# Reshaping a nanobody against a YqcC family protein

The target, a YqcC family protein from Thalassomonas (possibly one domain of it): MNTRLHQKTSTLLSRLTTELKHQQLWQLSAVPAKALQSSQPFCCDTLTFEQWLQFVFIPKLGQMAEQKLPLPTNMALCPMAEEAFKHRGQAVAELVDIIGDLDELLSGKRAQTLFVKSS

The starting binder, a 117-residue nanobody: QVQLVESGGGLVQAGGSLRLSCAASGISSLIIIMAWYRQDPGKQRALVARIDIFGDIVYDDSVKGRFTISRDNAKNTVHLQMNSLKPEDTAVYYCNAHLLGRSEDYWGQGTQVTVSS

Here is the predicted structure of the unmutated complex.
């Protein structure tokens, strides 16, 4: 198995974590252990998008990358990121870009419509 | 408002195939899970297949090897490829979705699948 995809995924997740902290979207309070170990909708349906990123997405995808498991090939998070953070304006441009990079890395497509650089 | 619309049901002979599709519209949140359920007369809806946003899939034992679930997250669609159909697969099939930040799940109106012997 070529580990380049898994290494790039881990790198993007680290960048995502750092940017969530920079944007003060990373919470320090205790997390329910159940939310970190479950993909069940009941555990995820009370989380905000940034909480879901911190407590579900990053840990789960990070574990998959670390264990060299098959990664998702159908990822389109950017529309949700753009909706969830729409009121923050340009301040979240880097955050949305990182999520777009994840979409593109994993699915080959970037569904980003905000903060796209003109050439 | 969120709407789920199923298509692809119908009448087919035993051994045949059908492909069910479900399109979600009015989506302003992330769809975490999409699923297909079936309902027999006088019974509660039962899970047929479920796929989450990471691509993890669960099938009911009775359909393993015959049915394949897939989703297209960019289009908010889910599909159920139903092969080697049997008369006992006859039921109304419902699309189901769980969205991030929503306590209620969402259901389509259902599509009839009828498998003749």
């Amino acid at each position: 198995m070529n580990t380049r995809l898994h290494q790039k995924t881990s790198t993007l997740l680290s960048r995502l974590t750092t940017e969530l902290k920079h944007q003060q979207l990373w919470q320090l309070s205790a997390v329910p252990a159940k939310a970190l170990q479950s993909s069940q909708p009941f555990c995820c349906d009370t989380l905000t998008f940034e909480q879901w990123l911190q407590f579900v997405f990053i840990p789960k995808l990070g574990q998959m990358a670390e264990q060299k498991l098959p990664l998702p090939t159908n990822m389109a998070l950017c529309p949700m990121a753009e909706e969830a953070f729409k009121h923050r304006g340009q301040a979240v441009a880097e955050l949305v870009d990182i999520i777009g990079d994840l979409d593109e890395l994993l699915s080959g497509k970037r569904a980003q419509t905000l903060f796209v650089k003109s050439s | 408002q969120v709407q789920l619309v199923e298509s692809g049901g119908g009448l087919v002979q035993a051994g045949g195939s059908l492909r069910l599709s479900c399109a979600a519209s009015g989506i302003s949140s992330l769809i975490i899970i999409m699923a297909w359920y079936r309902q027999d007369p006088g019974k509660q809806r039962a899970l047929v297949a479920r796929i989450d946003i990471f691509g993890d899939i669960v099938y009911d034992d009775s359909v393993k090897g015959r049915f394949t679930i897939s989703r297209d997250n960019a289009k908010n669609t889910v599909h159920l490829q139903m092969n080697s159909l049997k008369p006992e697969d006859t039921a109304v099939y419902y699309c189901n979705a769980h969205l991030l930040g929503r306590s209620e799940d969402y259901w389509g109106q259902g599509t009839q699948v009828t498998v003749s012997s």

The site combined a largely hydrophobic helical surface, including target Phe49, Trp52, Phe57, Leu77 and Met80, with loops running from Ser38 to Thr48 and from Pro72 to Ala76. At the start, binder Leu30 in CDR1, Ile53 and Phe54 in CDR2, and Leu100 in CDR3 all converged on target Trp52. Binder Asp56 formed a salt bridge with target Lys60, while framework Arg71 and Asn73 hydrogen-bonded to target Asn74.

Every structure and binding verdict here came from computation, not experiment. Numbering is sequential along each chain, rather than by an antibody scheme. Every replacement was in the binder, and each mutant was built on, and compared with, the running best.

## Gly101Tyr

Gly101Tyr, in CDR3, was predicted to destabilize the complex. The glycine had only grazed target Cys44, Asp45 and Leu47. Tyrosine packed against Leu47 and Thr48 and made a backbone hydrogen bond with Cys44, so the contacts alone did not explain the loss. Perhaps the loop needed glycine's flexibility.

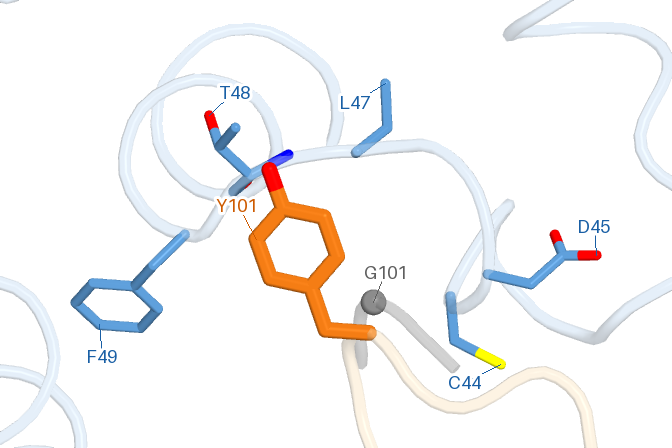
Gly101Tyr beside target Cys44, Asp45, Leu47, Thr48 and Phe49, with the old side chain gray, the new one orange and target residues blue. Only one of the repeated predictions is pictured each time, with dashes for its possible hydrogen bonds; the discussion ignores those that don't recur across predictions.

## Arg50Tyr + Leu99Glu

With Arg50Tyr + Leu99Glu, the modelled interaction got much weaker. In CDR2, position 50 lost its faint contact with target Gln40, while the new CDR3 glutamate just brushed target Cys44. Such small contact changes hardly accounted for the drop, though both replacements made the binder more negative near an acidic target residue, Asp45.

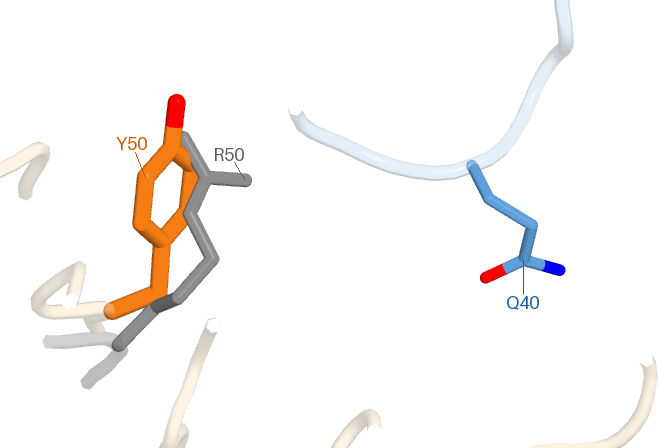
Arg50Tyr with target Gln40.

## Ser28Trp

Ser28Trp, in CDR1, scored below the running best. Serine had lain loosely by target Met80 and Glu83, whereas tryptophan packed on Pro79. Its neighbors found new partners too, but binder Leu30 left target Trp52, Leu77 and Met80 for Glu83. The bulky ring apparently cost the loop a good hydrophobic seat.

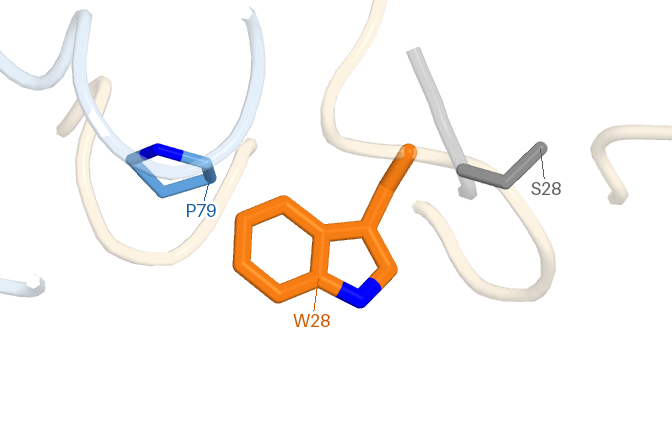
Ser28Trp near target Pro79, with the old binder laid onto the new pose.

## Asp52Leu + Leu100Ile

Asp52Leu + Leu100Ile was strongly disfavored by the calculation, which could not place the binder reliably. Binder Asp52, in CDR2, had made no stable contact, but Leu100 had nestled against target Cys44, Phe49 and Trp52. Isoleucine branches closer to the backbone and may have fitted poorly, although either replacement could have been responsible.

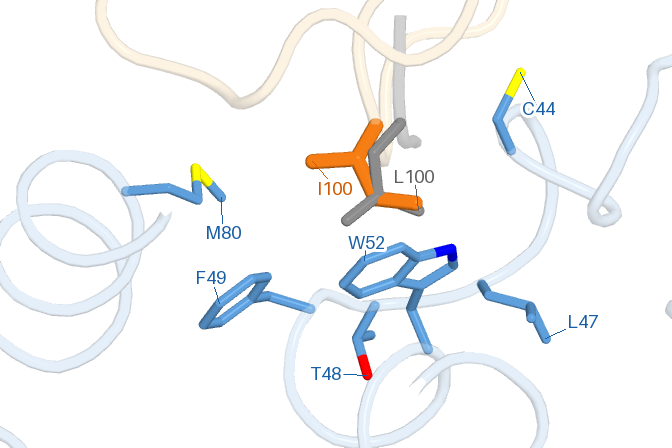
Leu100Ile among target Cys44, Leu47, Thr48, Phe49, Trp52 and Met80.

## Leu30Trp + Ile33Phe

Leu30Trp + Ile33Phe scored far below the running best, and its binding geometry was uncertain. Leu30 had rested on target Trp52, Leu77 and Met80, and Ile33 on Pro41. Installing two larger rings in CDR1 plausibly overcrowded this face.

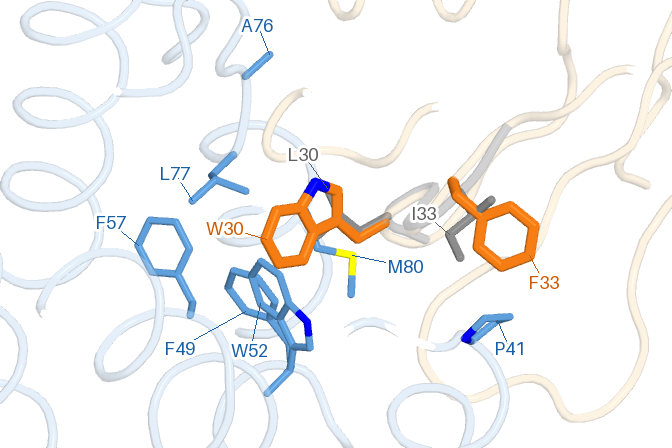
Leu30Trp + Ile33Phe laid onto the earlier design's pose, with target Pro41, Phe49, Trp52, Leu77 and Met80 among the residues drawn.

## Leu99Asp

Leu99Asp left the modelled interaction essentially unchanged. Leucine had had no lasting partner, and aspartate only skimmed target Met80. The pose shifted: binder Leu30 traded its hydrophobic packing for a backbone hydrogen bond with target Ala76, while binder Ser29 and Ile32 picked up target Pro79 and Met80, respectively. These exchanges seemed to cancel, and the starting design remained the running best.

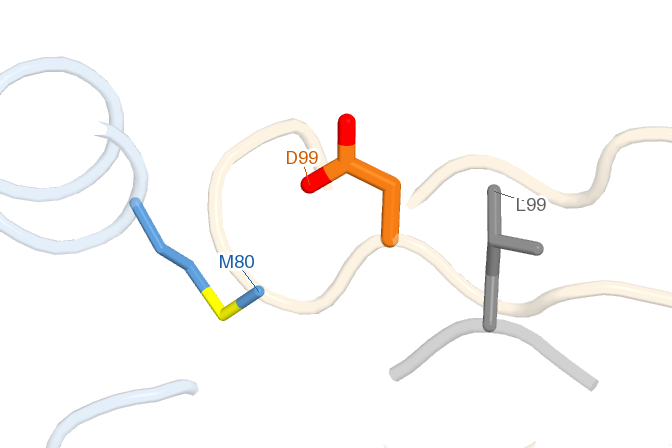
Leu99Asp with target Met80.

## Ser28Thr + Ile53Tyr

Ser28Thr + Ile53Tyr was predicted to stabilize the complex, and became the running best. Threonine packed on target Glu83, which serine had scarcely reached. In CDR2, isoleucine had leaned on target Trp52; tyrosine instead packed against Met75 and Leu77 and hydrogen-bonded to the backbone of Ala76. A ring with a polar tip suits a place where greasy side chains border exposed backbone, but this mutant could not apportion the credit.

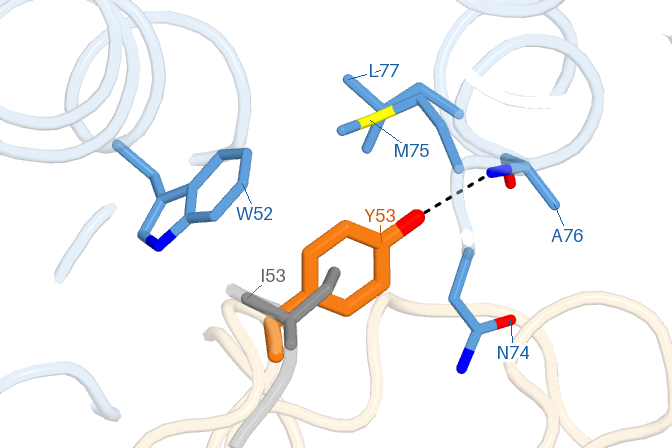
Ile53Tyr beside target Trp52, Asn74, Met75, Ala76 and Leu77.

## Leu30Phe + Leu99Phe

The calculation heavily disfavored Leu30Phe + Leu99Phe. Phe30 kept leucine's partners, target Trp52 and Met80, and position 99 still had none. Binder Thr28, however, came off target Glu83. A larger ring may have nudged CDR1 out of place, though the contacts explained little of so large a loss.

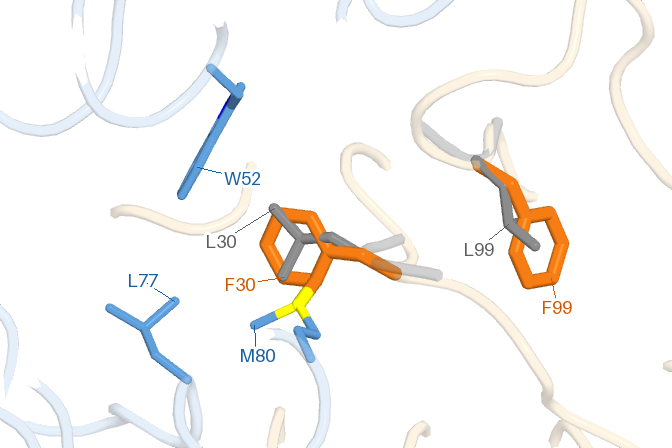
Leu30Phe + Leu99Phe with target Trp52, Leu77 and Met80.

## His98Asp + Leu100Phe

His98Asp + Leu100Phe was predicted to destabilize the complex severely, and no dependable pose emerged. In the running best, His98 had packed on target Phe42, and Leu100 on Leu47, Phe49 and Trp52. A negative charge near target Asp45, an oversized ring in the hydrophobic patch, or both could have disrupted CDR3.

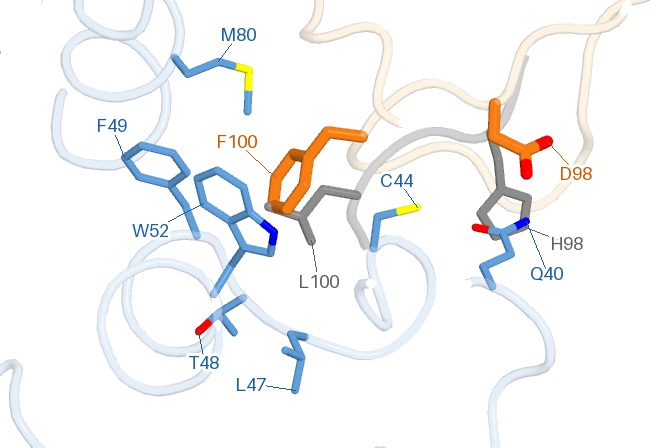
His98Asp + Leu100Phe with target residues including Gln40, Cys44, Leu47, Phe49 and Trp52.

## Ile27Met + Gly101Thr

For Ile27Met + Gly101Thr, the modelled interaction got weaker. Methionine gave up isoleucine's slight CDR1 contact with target Met80, and threonine made only glancing contacts with target Asp45, Leu47 and Thr48. The result fitted a preference for glycine at 101, without isolating it.

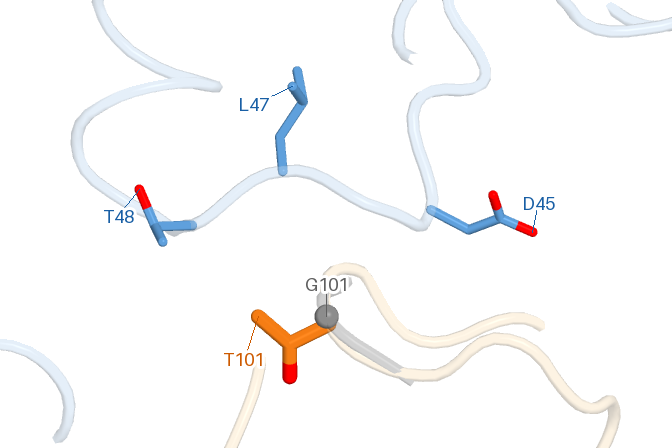
Gly101Thr beside target Asp45, Leu47 and Thr48.

## Leu100Val + Ser103Arg

Leu100Val + Ser103Arg scored below the running best. The shorter valine retained target Trp52 but lost Leu47 and Phe49. Arginine, like serine before it, merely grazed target Asp45 and formed no salt bridge. Binder Gly101 gained a backbone hydrogen bond with target Leu47, apparently too little to offset the thinner packing.

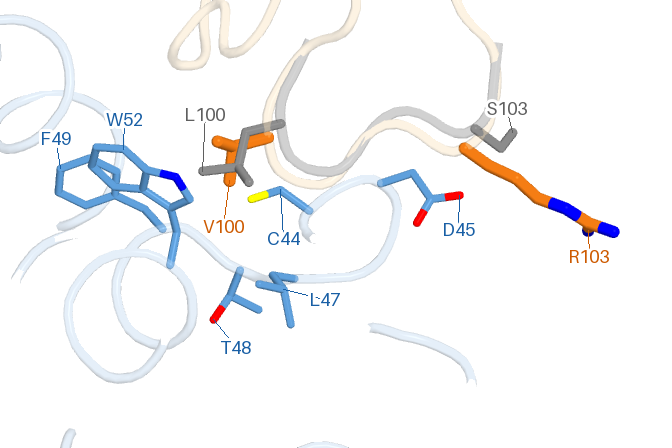
Leu100Val + Ser103Arg with target Cys44, Asp45, Leu47, Thr48, Phe49 and Trp52.

## Tyr53Leu

Tyr53Leu was disfavored by the calculation. Leucine retreated to target Trp52, giving up the packing on Met75 and Leu77 and the hydrogen bond to Ala76. Binder Phe54 gained target Phe42, while binder Thr28 lost target Glu83. As a lone replacement, this showed that tyrosine itself mattered, probably through its reach and its hydroxyl.

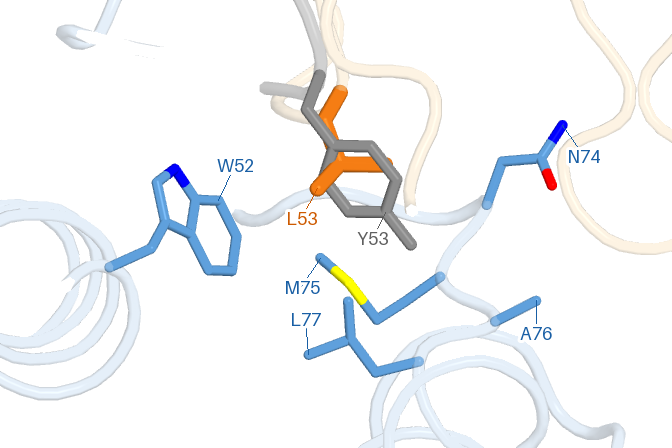
Tyr53Leu beside target Trp52, Asn74, Met75, Ala76 and Leu77.

## Tyr53Ile + His98Gly

Tyr53Ile + His98Gly weakened the modelled interaction. Isoleucine, like leucine, fell back onto target Trp52, and glycine abandoned histidine's packing on target Phe42. Binder Phe54 took up Phe42 and binder Asp105 hydrogen-bonded to target Gln40, but Thr28 again slipped from target Glu83. Losing the tyrosine could have been enough to explain the outcome.

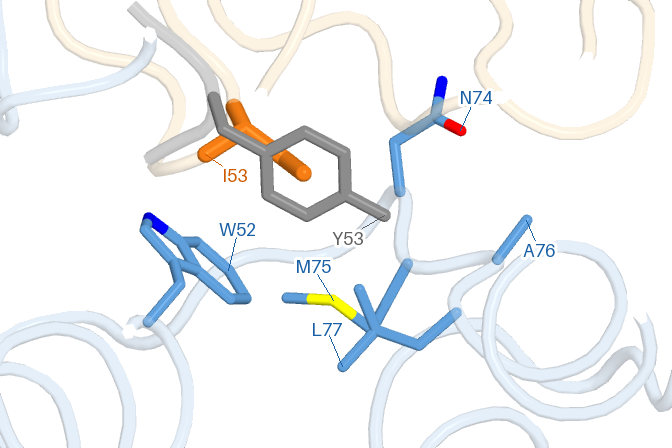
Tyr53Ile with target Trp52 and Asn74 through Leu77.

## Leu30Trp + Tyr53Phe

Leu30Trp + Tyr53Phe fell far below the running best. Tryptophan moved from leucine's place on target Trp52 and Met80 to Phe49, Glu83 and Ala84; binder Ile32 took over Met80, and Thr28 lost its packing. Phe53 touched target Trp52, Met75 and Leu77 but, lacking a hydroxyl, made no bond to Ala76. Both the rearranged CDR1 and the missing bond may have contributed.

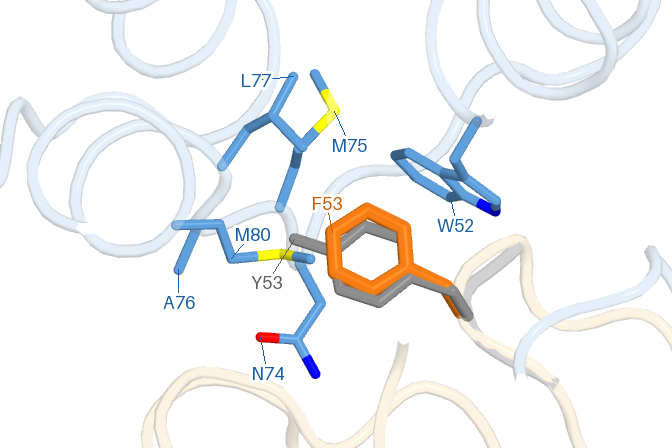
Tyr53Phe beside target Trp52, Asn74, Met75, Ala76, Leu77 and Met80.

## Leu30Phe + Tyr53Phe

A large destabilization was predicted for Leu30Phe + Tyr53Phe. Phe30 kept target Trp52 and Met80 and added Leu77, but Phe53 held only Met75, and binder Thr28 left target Glu83. Every mutant with an aromatic residue at 30 had now fared much worse, which suggested a size limit, although each carried a second replacement.

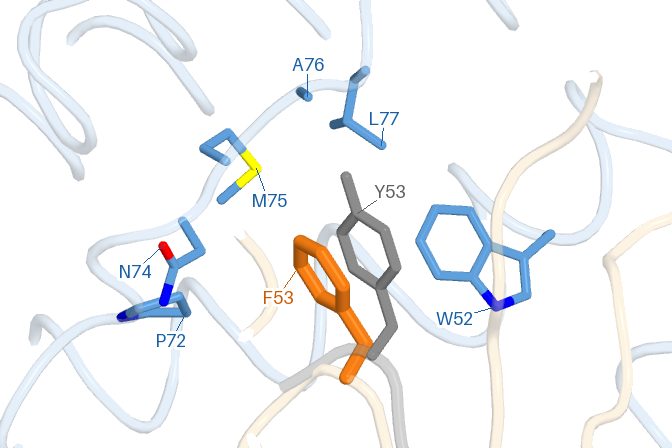
Tyr53Phe with target Trp52, Pro72, Asn74, Met75, Ala76 and Leu77.

## Tyr53Ile + His98Lys

The calculation disfavored Tyr53Ile + His98Lys. Isoleucine again exchanged tyrosine's contacts for target Trp52. Lysine packed on target Pro41 instead of Phe42, which passed to binder Phe54. The positive charge found no salt bridge, and nothing appeared to make up for the tyrosine.

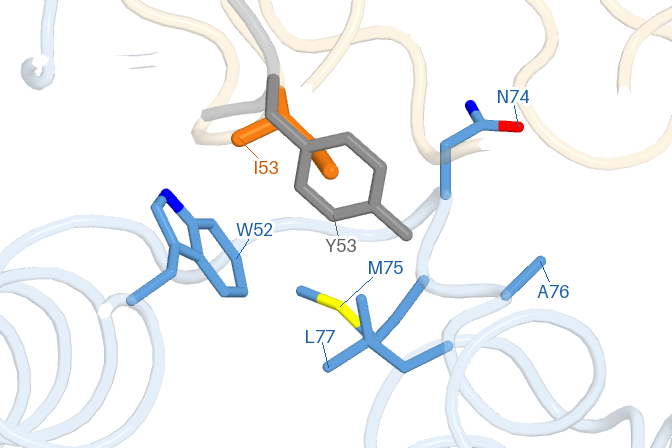
Tyr53Ile near target Trp52, Asn74, Met75, Ala76 and Leu77.

## Ile32His

With Ile32His, in CDR1, the modelled interaction got stronger, and this mutant became the running best. Isoleucine had simply packed on target Cys44. Histidine lay along Cys43, Cys44 and Asp45, hydrogen-bonding to the Cys43 backbone and to Asp45. Binder Arg50 also gained a bond to the backbone of target Ser39, and binder Gly101 one to that of Leu47. The imidazole probably suited this loop because it could both pack and satisfy polar groups.

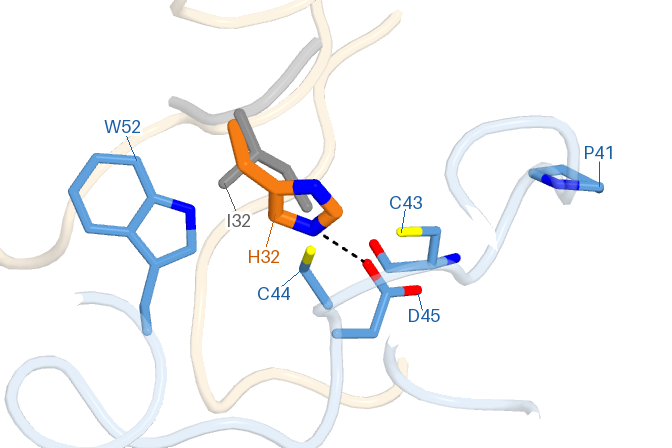
Ile32His beside target Pro41, Cys43, Cys44, Asp45 and Trp52.

## Ile33Arg + Glu104Gly

Ile33Arg + Glu104Gly scored above the running best and took its place. Ile33 had by then lost steady contact with the target, whereas arginine reached the backbone of Ser38 and Gln40 with hydrogen bonds. In CDR3, glutamate had had no partner, and glycine lightly touched target Phe42 and Asp45. Bonds from binder Arg50 and His98 to the backbone of target Ser39 and Pro41, respectively, disappeared. Arginine's long reach and the removal of a negative charge near Asp45 were both plausible benefits, but were not tested separately.

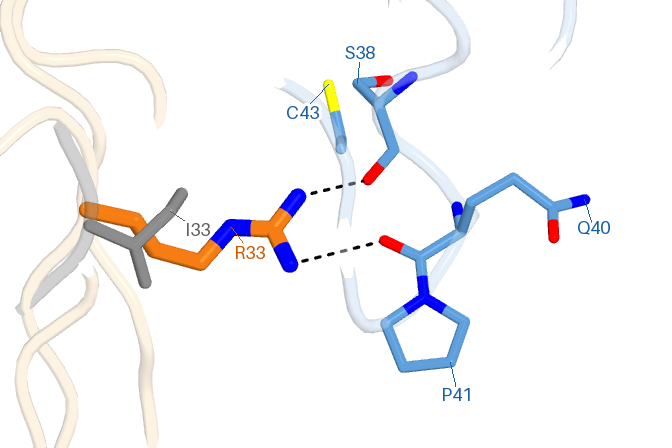
Ile33Arg with target Ser38, Gln40, Pro41 and Cys43.

## The resulting design

The overall best carried Ser28Thr + Ile32His + Ile33Arg + Ile53Tyr + Glu104Gly. It scored far above the starting design, and its interface was predicted with confidence.

Its sequence: QVQLVESGGGLVQAGGSLRLSCAASGITSLIHRMAWYRQDPGKQRALVARIDYFGDIVYDDSVKGRFTISRDNAKNTVHLQMNSLKPEDTAVYYCNAHLLGRSGDYWGQGTQVTVSS

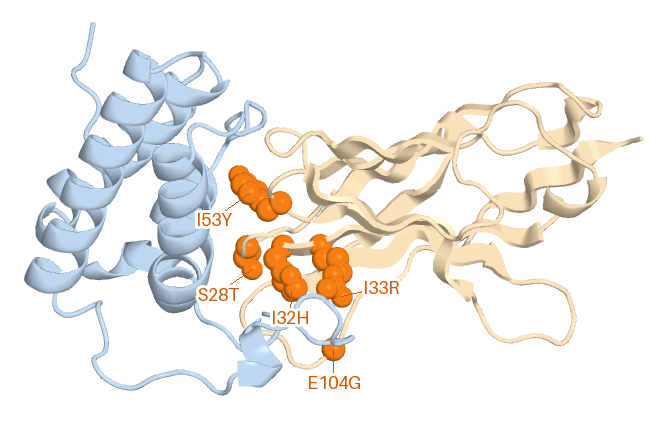
The final complex, with the target pale blue, the binder pale orange and side chains that differ from the start as orange spheres.

## What this target wants from a binder

The predictions favored a closely fitted hydrophobic core around target Trp52. Binder Leu30 covered Phe49, Trp52 and Met80, and Leu100 covered Cys44, Phe49 and Trp52; leucine was never bettered at either position. Binder Phe54 lay across target Trp52, Val56, Phe57, Lys60 and Leu61. It was never varied, nor were the Asp56 salt bridge and the framework bonds to target Asn74.

Around that core, the calculation favored side chains able to hydrogen-bond to the target's loops. The clearest cases were binder Tyr53, reaching target Ala76, and His32, engaging Cys43 and Asp45. Binder Arg33 and Arg50 bonded to the backbone around target Ser38, while His98, Gly101 and Arg102 gathered on target Asp45, the latter two through their backbones. Thr28 and Gly104 were carried along without separate proof of their value.

The predictions argued against tryptophan at 28, aliphatic residues at 53 and giving up glycine at 101. Less directly, they argued against aromatic rings at 30 and against resizing or reshaping Leu100. Extra bulk often added contacts without helping; the favored designs kept the core leucines seated and added polar partners along the rim.